# Design review: a minibinder against Repressor

The binder covered a largely helical face of Repressor, where exposed leucine and tryptophan side chains lay between an arginine-rich patch and a helix of mixed charge.

Target sequence: MSAILTPTKGESLLLHRRRKNLNQIEAAKEYDVHVDKYRDWEADRRLDDQPRRHLGELKPHEVCFLLRRRAGKTQREVAAALGCTRLWVIQMEDGKAPVERLREYWNI

Starting binder sequence: QEYYYYYNGDDDGEPIPMDEVFLGKIHLKLYQLVEKFVKENPSISKKEKLQMRADIDRGILRAHQIMLAIRKALGL

Predicted structure:
């Protein structure tokens, strides 16, 4: 039942660095790898020695963020569908704005 | 011009202009006022609350569109 809400290894890296407010260059330094390798890890394009981060329970804004990425939609596309600014979608996905509009959009 | 940057390497590399950041702050304030109003008026339904938020979202979007049009007209 929770398979759609279970992050992949790449998604766990991505959410972990977002929780720490790190860009990919900074995150790559923490793993002592080149940023290109780290980017491939985040995208699940490189699976050898790919780390996994245990995130515990995902926050609602993080679930919305993953759902959008898995749907292959940009934040601009979701903003158009909601009738709001791109910044507002960014802020909701970052947990800086209430997420109720996104939760309703994704029916969660 | 100050920019709010959201770089995560996957969706948005473009900087966010400060006037859009300013609209974002107003957006949050309006949501806070709706929350206070709904809390003080228990007869307001969840659907009505969401409609007020949707109206706010469209108002902020319209203001943003006007700002973009004015900037374009001024060559900014």
């Amino acid at each position: 039942m929770s398979a759609i809400l279970t992050p992949t290894k790449g998604e766990s890296l991505l959410l972990h660095r977002r929780r720490k407010n790190l860009n990919q260059i900074e995150a790559a330094k923490e793993y002592d790898v080149h940023v290109d390798k780290y980017r491939d890890w985040e995208a699940d394009r490189r699976l050898d020695d790919q780390p996994r981060r245990h995130l515990g329970e995902l926050k609602p804004h993080e679930v919305c963020f993953l759902l959008r990425r898995r749907a292959g939609k940009t934040q601009r596309e979701v903003a158009a569908a909601l009738g709001c600014t791109r910044l507002w979608v960014i802020q909701m996905e970052d947990g800086k704005a209430p997420v109720e509009r996104l939760r309703e959009y994704w029916n969660i | 011009q100050e920019y709010y940057y959201y770089y995560n390497g996957d969706d948005d590399g473009e900087p966010i202009p400060m006037d859009e950041v300013f609209l974002g702050k107003i957006h949050l304030k309006l949501y806070q006022l709706v929350e206070k109003f709904v809390k003080e008026n228990p007869s307001i339904s969840k659907k009505e609350k969401l409609q007020m938020r949707a109206d706010i979202d469209r108002g902020i979007l319209r203001a943003h569109q006007i700002m973009l049009a004015i900037r374009k007209a001024l060559g900014l």

The 76-residue binder met this surface with an N-terminal loop and two helices. Every structure and binding outcome here was computed from a model of the interface, not measured. Each variant was made from the working design, the best one up to that point.

## 1. Tyr31Phe + Arg58Ser

Put simply, Tyr31Phe + Arg58Ser was predicted to make the binder stick less tightly. In helix 1, Phe31 still lay against target Trp88 and Pro98 but lacked the hydroxyl. In helix 2, Ser58 gave up a glancing contact with target Gly83. These small changes did not clearly explain the loss.

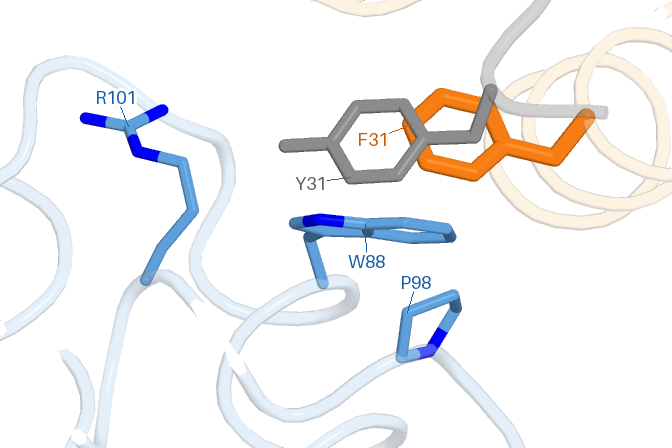
Tyr31Phe near target Trp88, Pro98 and Arg101, with the old side chain gray, the new one orange and target residues blue. Here and below, any dashes link polar atoms that lie close in one sampled model; the text counts only contacts that most of the models share.

## 2. Asp10Ser

The Asp10Ser variant's affinity was estimated to be higher than the working design's, and it was carried forward. Loop position 10 gave up its salt bridge to target Arg69, but binder Asp11 took it over, and both Gly9 and Asp11 gained backbone hydrogen bonds to target Gln75. Removing one acid apparently let the loop settle more favorably.

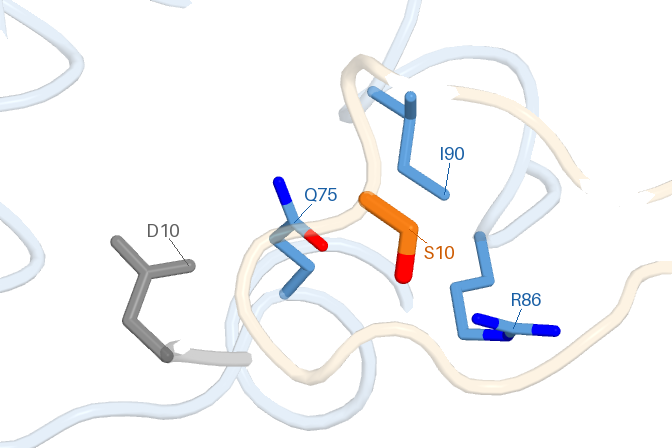
Asp10Ser near target Gln75, Arg86 and Ile90, with the old binder overlaid on the new pose.

## 3. Gly24Met

Gly24Met left predicted affinity about where it was and was not kept. In helix 1, glycine had only grazed target Leu87, whereas methionine rested against both Leu87 and Gln91. There seemed to be room for a side chain, but the extra packing brought no evident benefit.

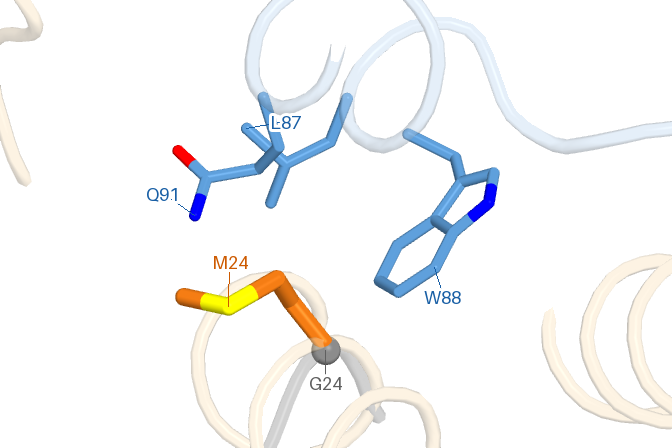
Gly24Met beside target Leu87, Trp88 and Gln91.

## 4. Glu20Asp

The computed outcome of Glu20Asp was essentially no change in binding, so Glu20 stayed. This helix 1 glutamate had only brushed target Arg86 and Leu87, and the shorter aspartate brushed Leu87 alone. With the charge preserved, there was probably little to lose.

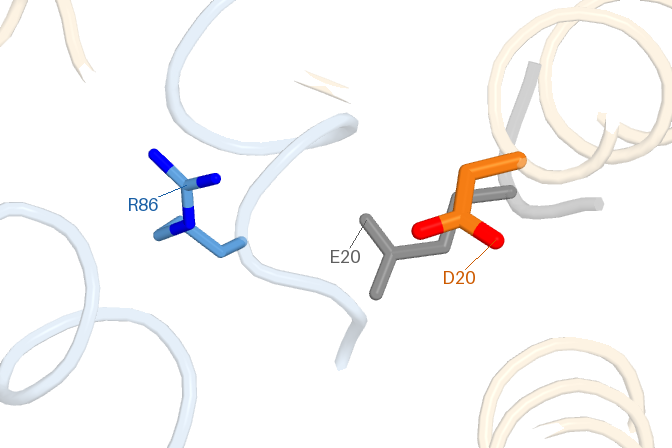
Glu20Asp near target Arg86.

## 5. His27Phe + Leu61Lys

Against the working design, His27Phe + Leu61Lys lost heavily on predicted binding. Phe27 in helix 1 kept histidine's contact with target Trp88. In helix 2, Leu61 had covered target Gly83, Cys84 and Thr85, whereas lysine lay beside the positively charged target Arg101. Lost packing and charge repulsion were plausible causes, though neither replacement was tested alone.

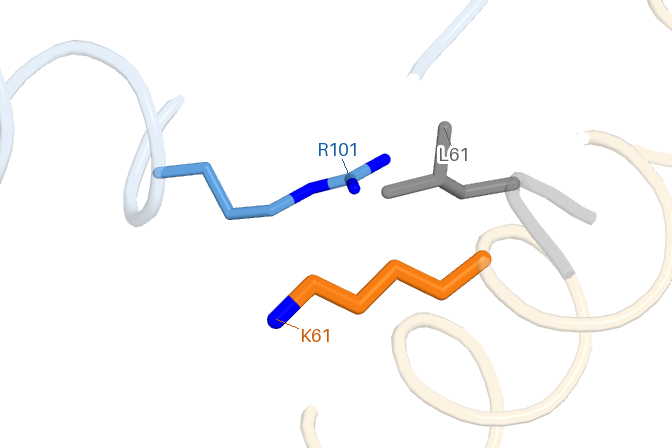
Leu61Lys beside target Arg101, with the old binder overlaid on the new pose.

## 6. Glu14Arg + His27Phe

Glu14Arg + His27Phe was predicted to make the binder hold far less tightly. Loop residue Glu14 had formed salt bridges with target Arg76 and Arg86, and binder His27 had leaned on target Trp88. The variant could not be placed reliably, so its contacts were unknown. An arginine facing two others would be expected to repel them, but Phe27 may also have contributed.

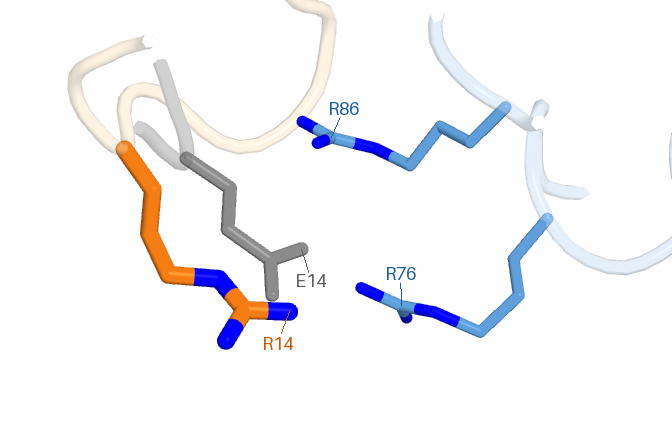
Glu14Arg with target Arg76 and Arg86.

## 7. Asp11Glu + Gly24Asn

Affinity was estimated to be higher with Asp11Glu + Gly24Asn, and both replacements entered the working design. The longer Glu11 retained the loop's salt bridges to target Arg68 and Arg69 and also reached target Phe65. In helix 1, Asn24 settled against target Leu87 and hydrogen-bonded to target Gln91, a bond that neither glycine nor methionine had made. Either replacement, or both, could have supplied the gain.

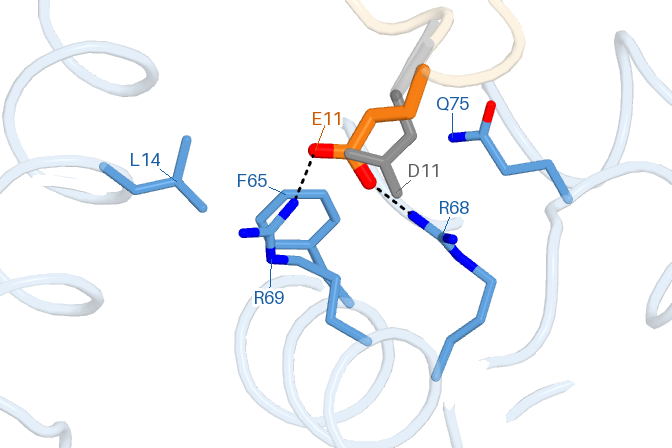
Asp11Glu among target Phe65, Arg68, Arg69 and Gln75.

## 8. Leu28Tyr + Arg53Gln

Leu28Tyr + Arg53Gln improved predicted affinity, and the pair was adopted. Tyr28 in helix 1 kept leucine's contact with target Trp88, extended to Lys96 and Ala97, and hydrogen-bonded to the Lys96 backbone. In helix 2, Gln53 made a hydrogen bond to target Glu100 in place of arginine's salt bridge, while binder Lys49 picked up a bridge to that same acid. Tyrosine's reach and the rearranged charge pairing may both have helped.

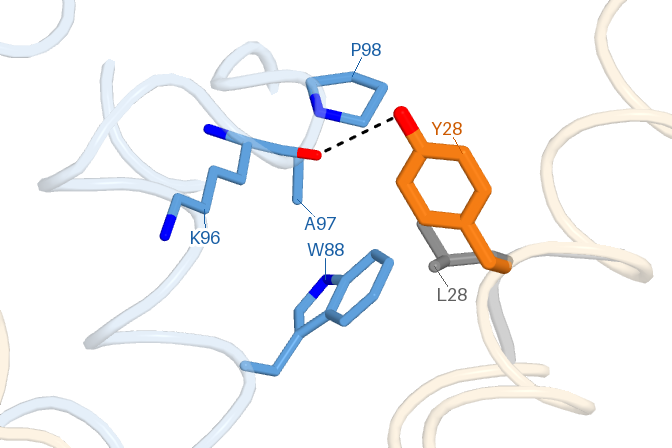
Leu28Tyr beside target Trp88, Lys96, Ala97 and Pro98.

## 9. Asn24Ala + Gln32Lys

The modelled outcome of Asn24Ala + Gln32Lys was a large loss of binding. Ala24 still touched target Leu87 but could not hydrogen-bond to Gln91, and binder Tyr31 lost its bond to target Trp88. Position 32, also in helix 1, made no lasting contact before or after. The missing amide at 24 was the more direct explanation, although added positive charge could have mattered.

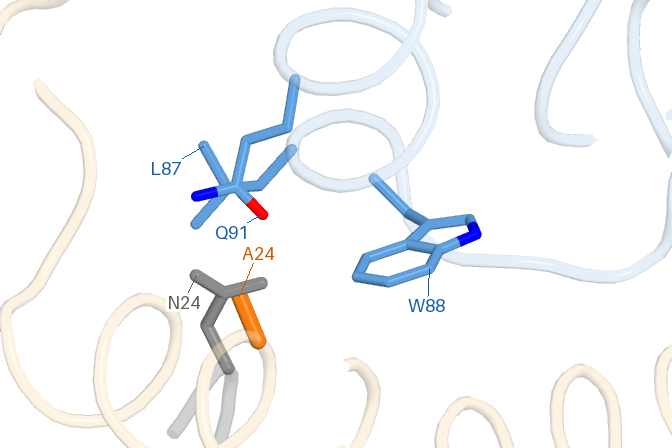
Asn24Ala beside target Leu87, Trp88 and Gln91.

## 10. His27Arg + Leu50Arg

Against the working design, His27Arg + Leu50Arg fell far behind on predicted binding. Arg27 stayed on target Trp88 and added a hydrogen bond to Thr85. In helix 2, Leu50 had spanned target Glu100, Arg101 and Glu104, whereas arginine engaged only Glu104, forming a salt bridge. The new polar contacts perhaps failed to offset lost packing and extra positive charge near an arginine-rich surface.

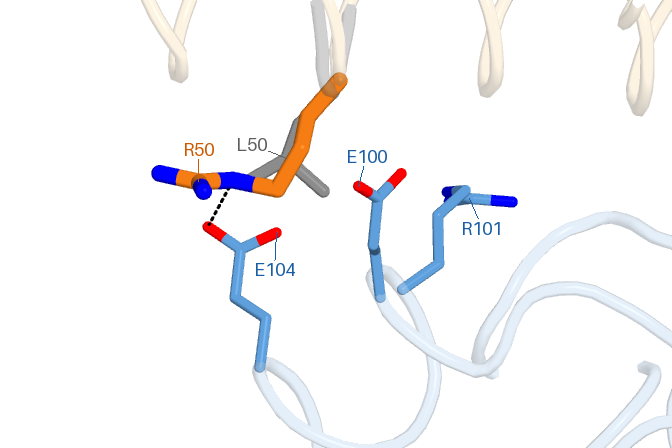
Leu50Arg near target Glu100, Arg101 and Glu104.

## 11. His27Val

Put simply, His27Val loosened the binder's predicted grip. Valine still met target Trp88 from helix 1, and new contacts even appeared elsewhere, so the contacts did not explain the result. A flat, polar ring may suit the tryptophan better than a short, branched side chain does.

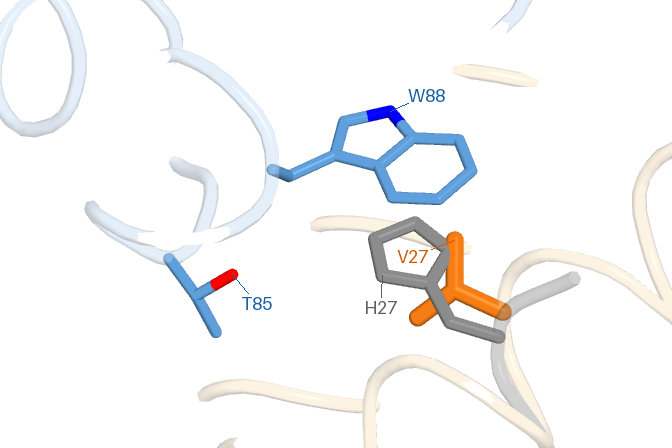
His27Val beside target Thr85 and Trp88.

## 12. Tyr6Val + Gly9Tyr

The Tyr6Val + Gly9Tyr variant's affinity was estimated to be lower than the working design's. Loop residue Tyr6 had rested on target Leu87 and Ile90 and hydrogen-bonded to Asp94 and Lys96, and valine did none of this. Tyr9 only skimmed target Ile90 and Asp94, and glycine's backbone bond to target Gln75 disappeared. The new ring apparently could not stand in for the old one.

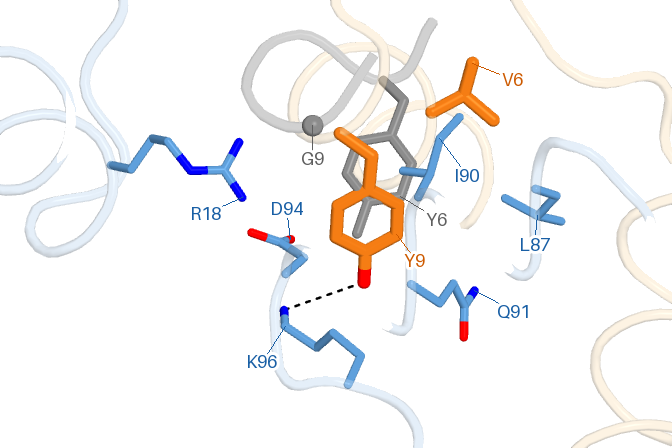
Tyr6Val + Gly9Tyr near target Leu87, Ile90, Asp94 and Lys96.

## 13. Glu11Ala

Glu11Ala weakened predicted affinity. Alanine gave up the salt bridges to target Arg68 and Arg69, the packing against Phe65 and the backbone bond to Gln75. Binder Asn8, Gly9 and Asp12 also lost contacts, suggesting that the glutamate anchored the surrounding loop.

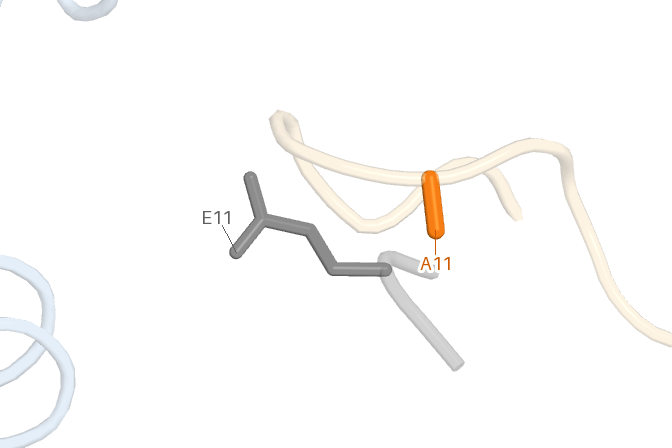
Glu11Ala, with the old binder overlaid on the new pose and no target residue close enough to draw.

## 14. Ser10Glu + Leu50Ile

The computed outcome of Ser10Glu + Leu50Ile was a loss of binding. Glu10 traded serine's hydrogen bond to target Arg86 for a salt bridge to Arg69, while neighboring loop contacts with target Asn21, Phe65 and Gln75 fell away. In helix 2, Ile50 kept target Glu104 but lost Glu100 and Arg101. Both replacements were plausible contributors.

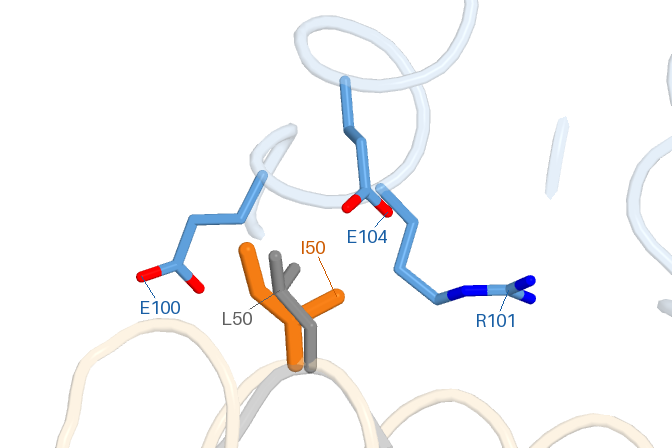
Leu50Ile near target Glu100, Arg101 and Glu104.

## 15. Glu35Asp

Against the working design, Glu35Asp roughly tied on predicted binding and was not adopted. Glu35 in helix 1 had sat close to the like-charged target Glu100, and the shorter aspartate made no steady contact. Any repulsion there was probably minor.

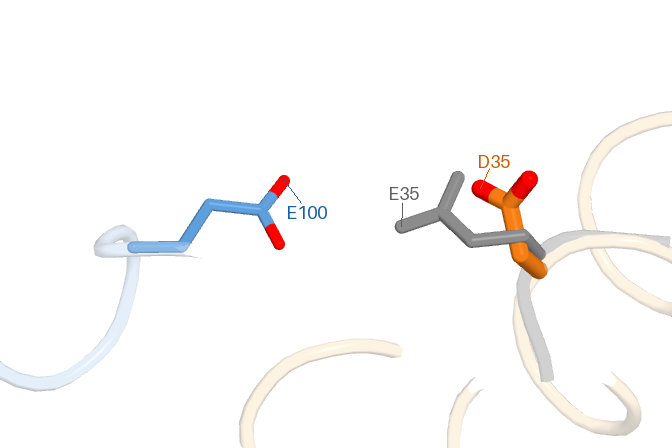
Glu35Asp near target Glu100.

## 16. Glu14Lys + Lys49Thr

Glu14Lys + Lys49Thr was predicted to make the binder stick less tightly. Loop position 14 lost its salt bridge to target Arg76 and its backbone bond to Arg86, while position 49 in helix 2 lost its bridge to target Glu100. Neither new residue found a stable partner. Broken charge pairs were the likely cause, with each one's share unresolved.

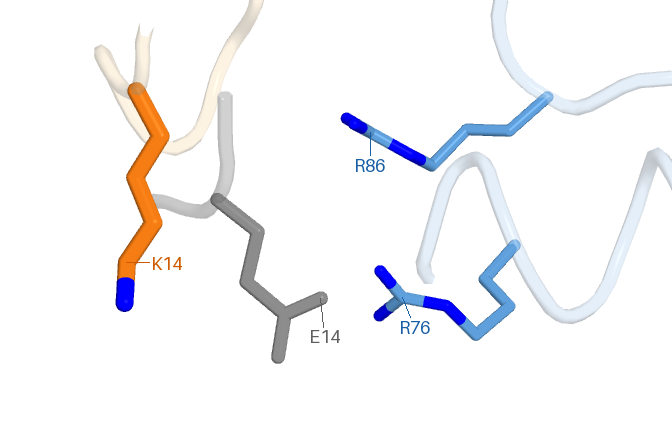
Glu14Lys with target Arg76 and Arg86.

## 17. Gly9Leu

The Gly9Leu variant's affinity was estimated to be lower. Leucine gained contact with target Asp94 but lost the backbone hydrogen bond to Gln75, and binder Pro15 lost its backbone bond to target Arg86. Glycine may have allowed a loop shape that bulky residues could not readily adopt.

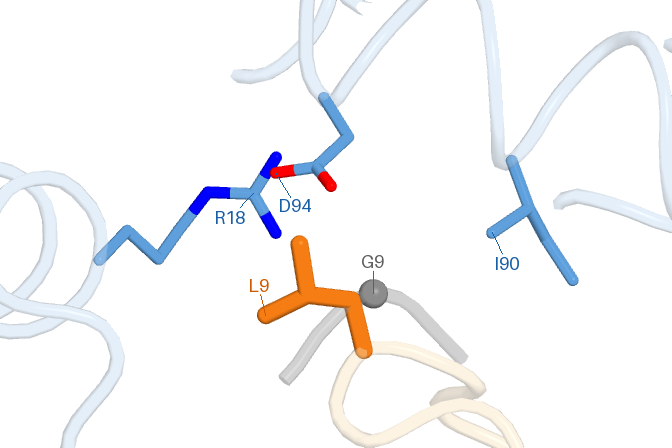
Gly9Leu near target Arg18, Ile90 and Asp94.

## 18. Ser10Asp

Ser10Asp, a return to the starting residue, weakened predicted affinity. Aspartate lost serine's hydrogen bond to target Arg86 and only grazed Phe65 and Arg69. Binder Asn8, Gly9 and Glu11 shed the same contacts as in the Glu10 variant. An acid here seemed to be drawn toward target Arg69, pulling the loop out of place.

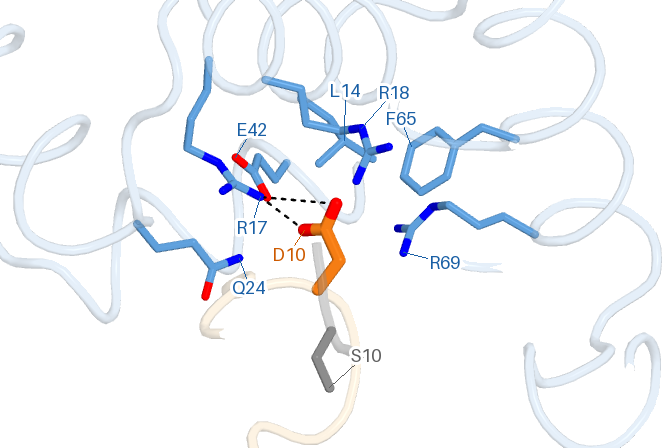
Ser10Asp near target Arg17, Arg18, Phe65 and Arg69, with the old binder overlaid on the new pose.

## The resulting design

The best design was variant 8, carrying Asp10Ser + Asp11Glu + Gly24Asn + Leu28Tyr + Arg53Gln. Its predicted binding was far better than the starting binder's, and its interface was modelled with confidence.

Final binder sequence: QEYYYYYNGSEDGEPIPMDEVFLNKIHYKLYQLVEKFVKENPSISKKEKLQMQADIDRGILRAHQIMLAIRKALGL

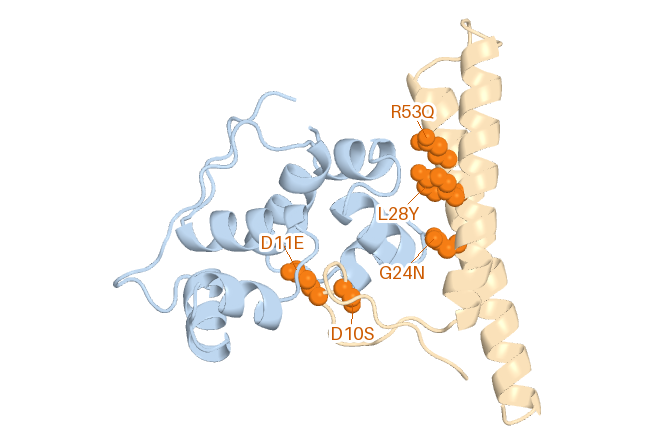
The final complex, with the target pale blue, the binder pale orange and side chains that differ from the start as orange spheres.

## What this target wants from a binder

In the binder's loop, the predictions favored precisely placed acids: glutamate at 11 for target Arg68 and Arg69, and probably at 14 for target Arg76. They also favored glycine at 9 and a small, neutral serine at 10. Tyrosine at 6 appeared useful for both packing and hydrogen bonding.

In helix 1, the preferred side chains combined packing with polar groups: asparagine at 24 for target Leu87 and Gln91, and histidine at 27 with tyrosines at 28 and 31 around target Trp88. In helix 2, the favored design had leucines at 50 and 61 for packing, Lys49 and Gln53 facing target Glu100, and the untested Asp57 paired with target Arg101. Apart from His27, the helix preferences rested on paired replacements and were less certain.

The predictions argued against an acid at binder position 10, bulk at 9, alanine at 11 and valine at 27. Every variant with a new positive charge at 14, 27, 32, 50 or 61 also fared worse, though each carried a second replacement. Overall, they favored preserving the loop's hydrogen bonds and the helices' packing over adding a salt bridge at their expense.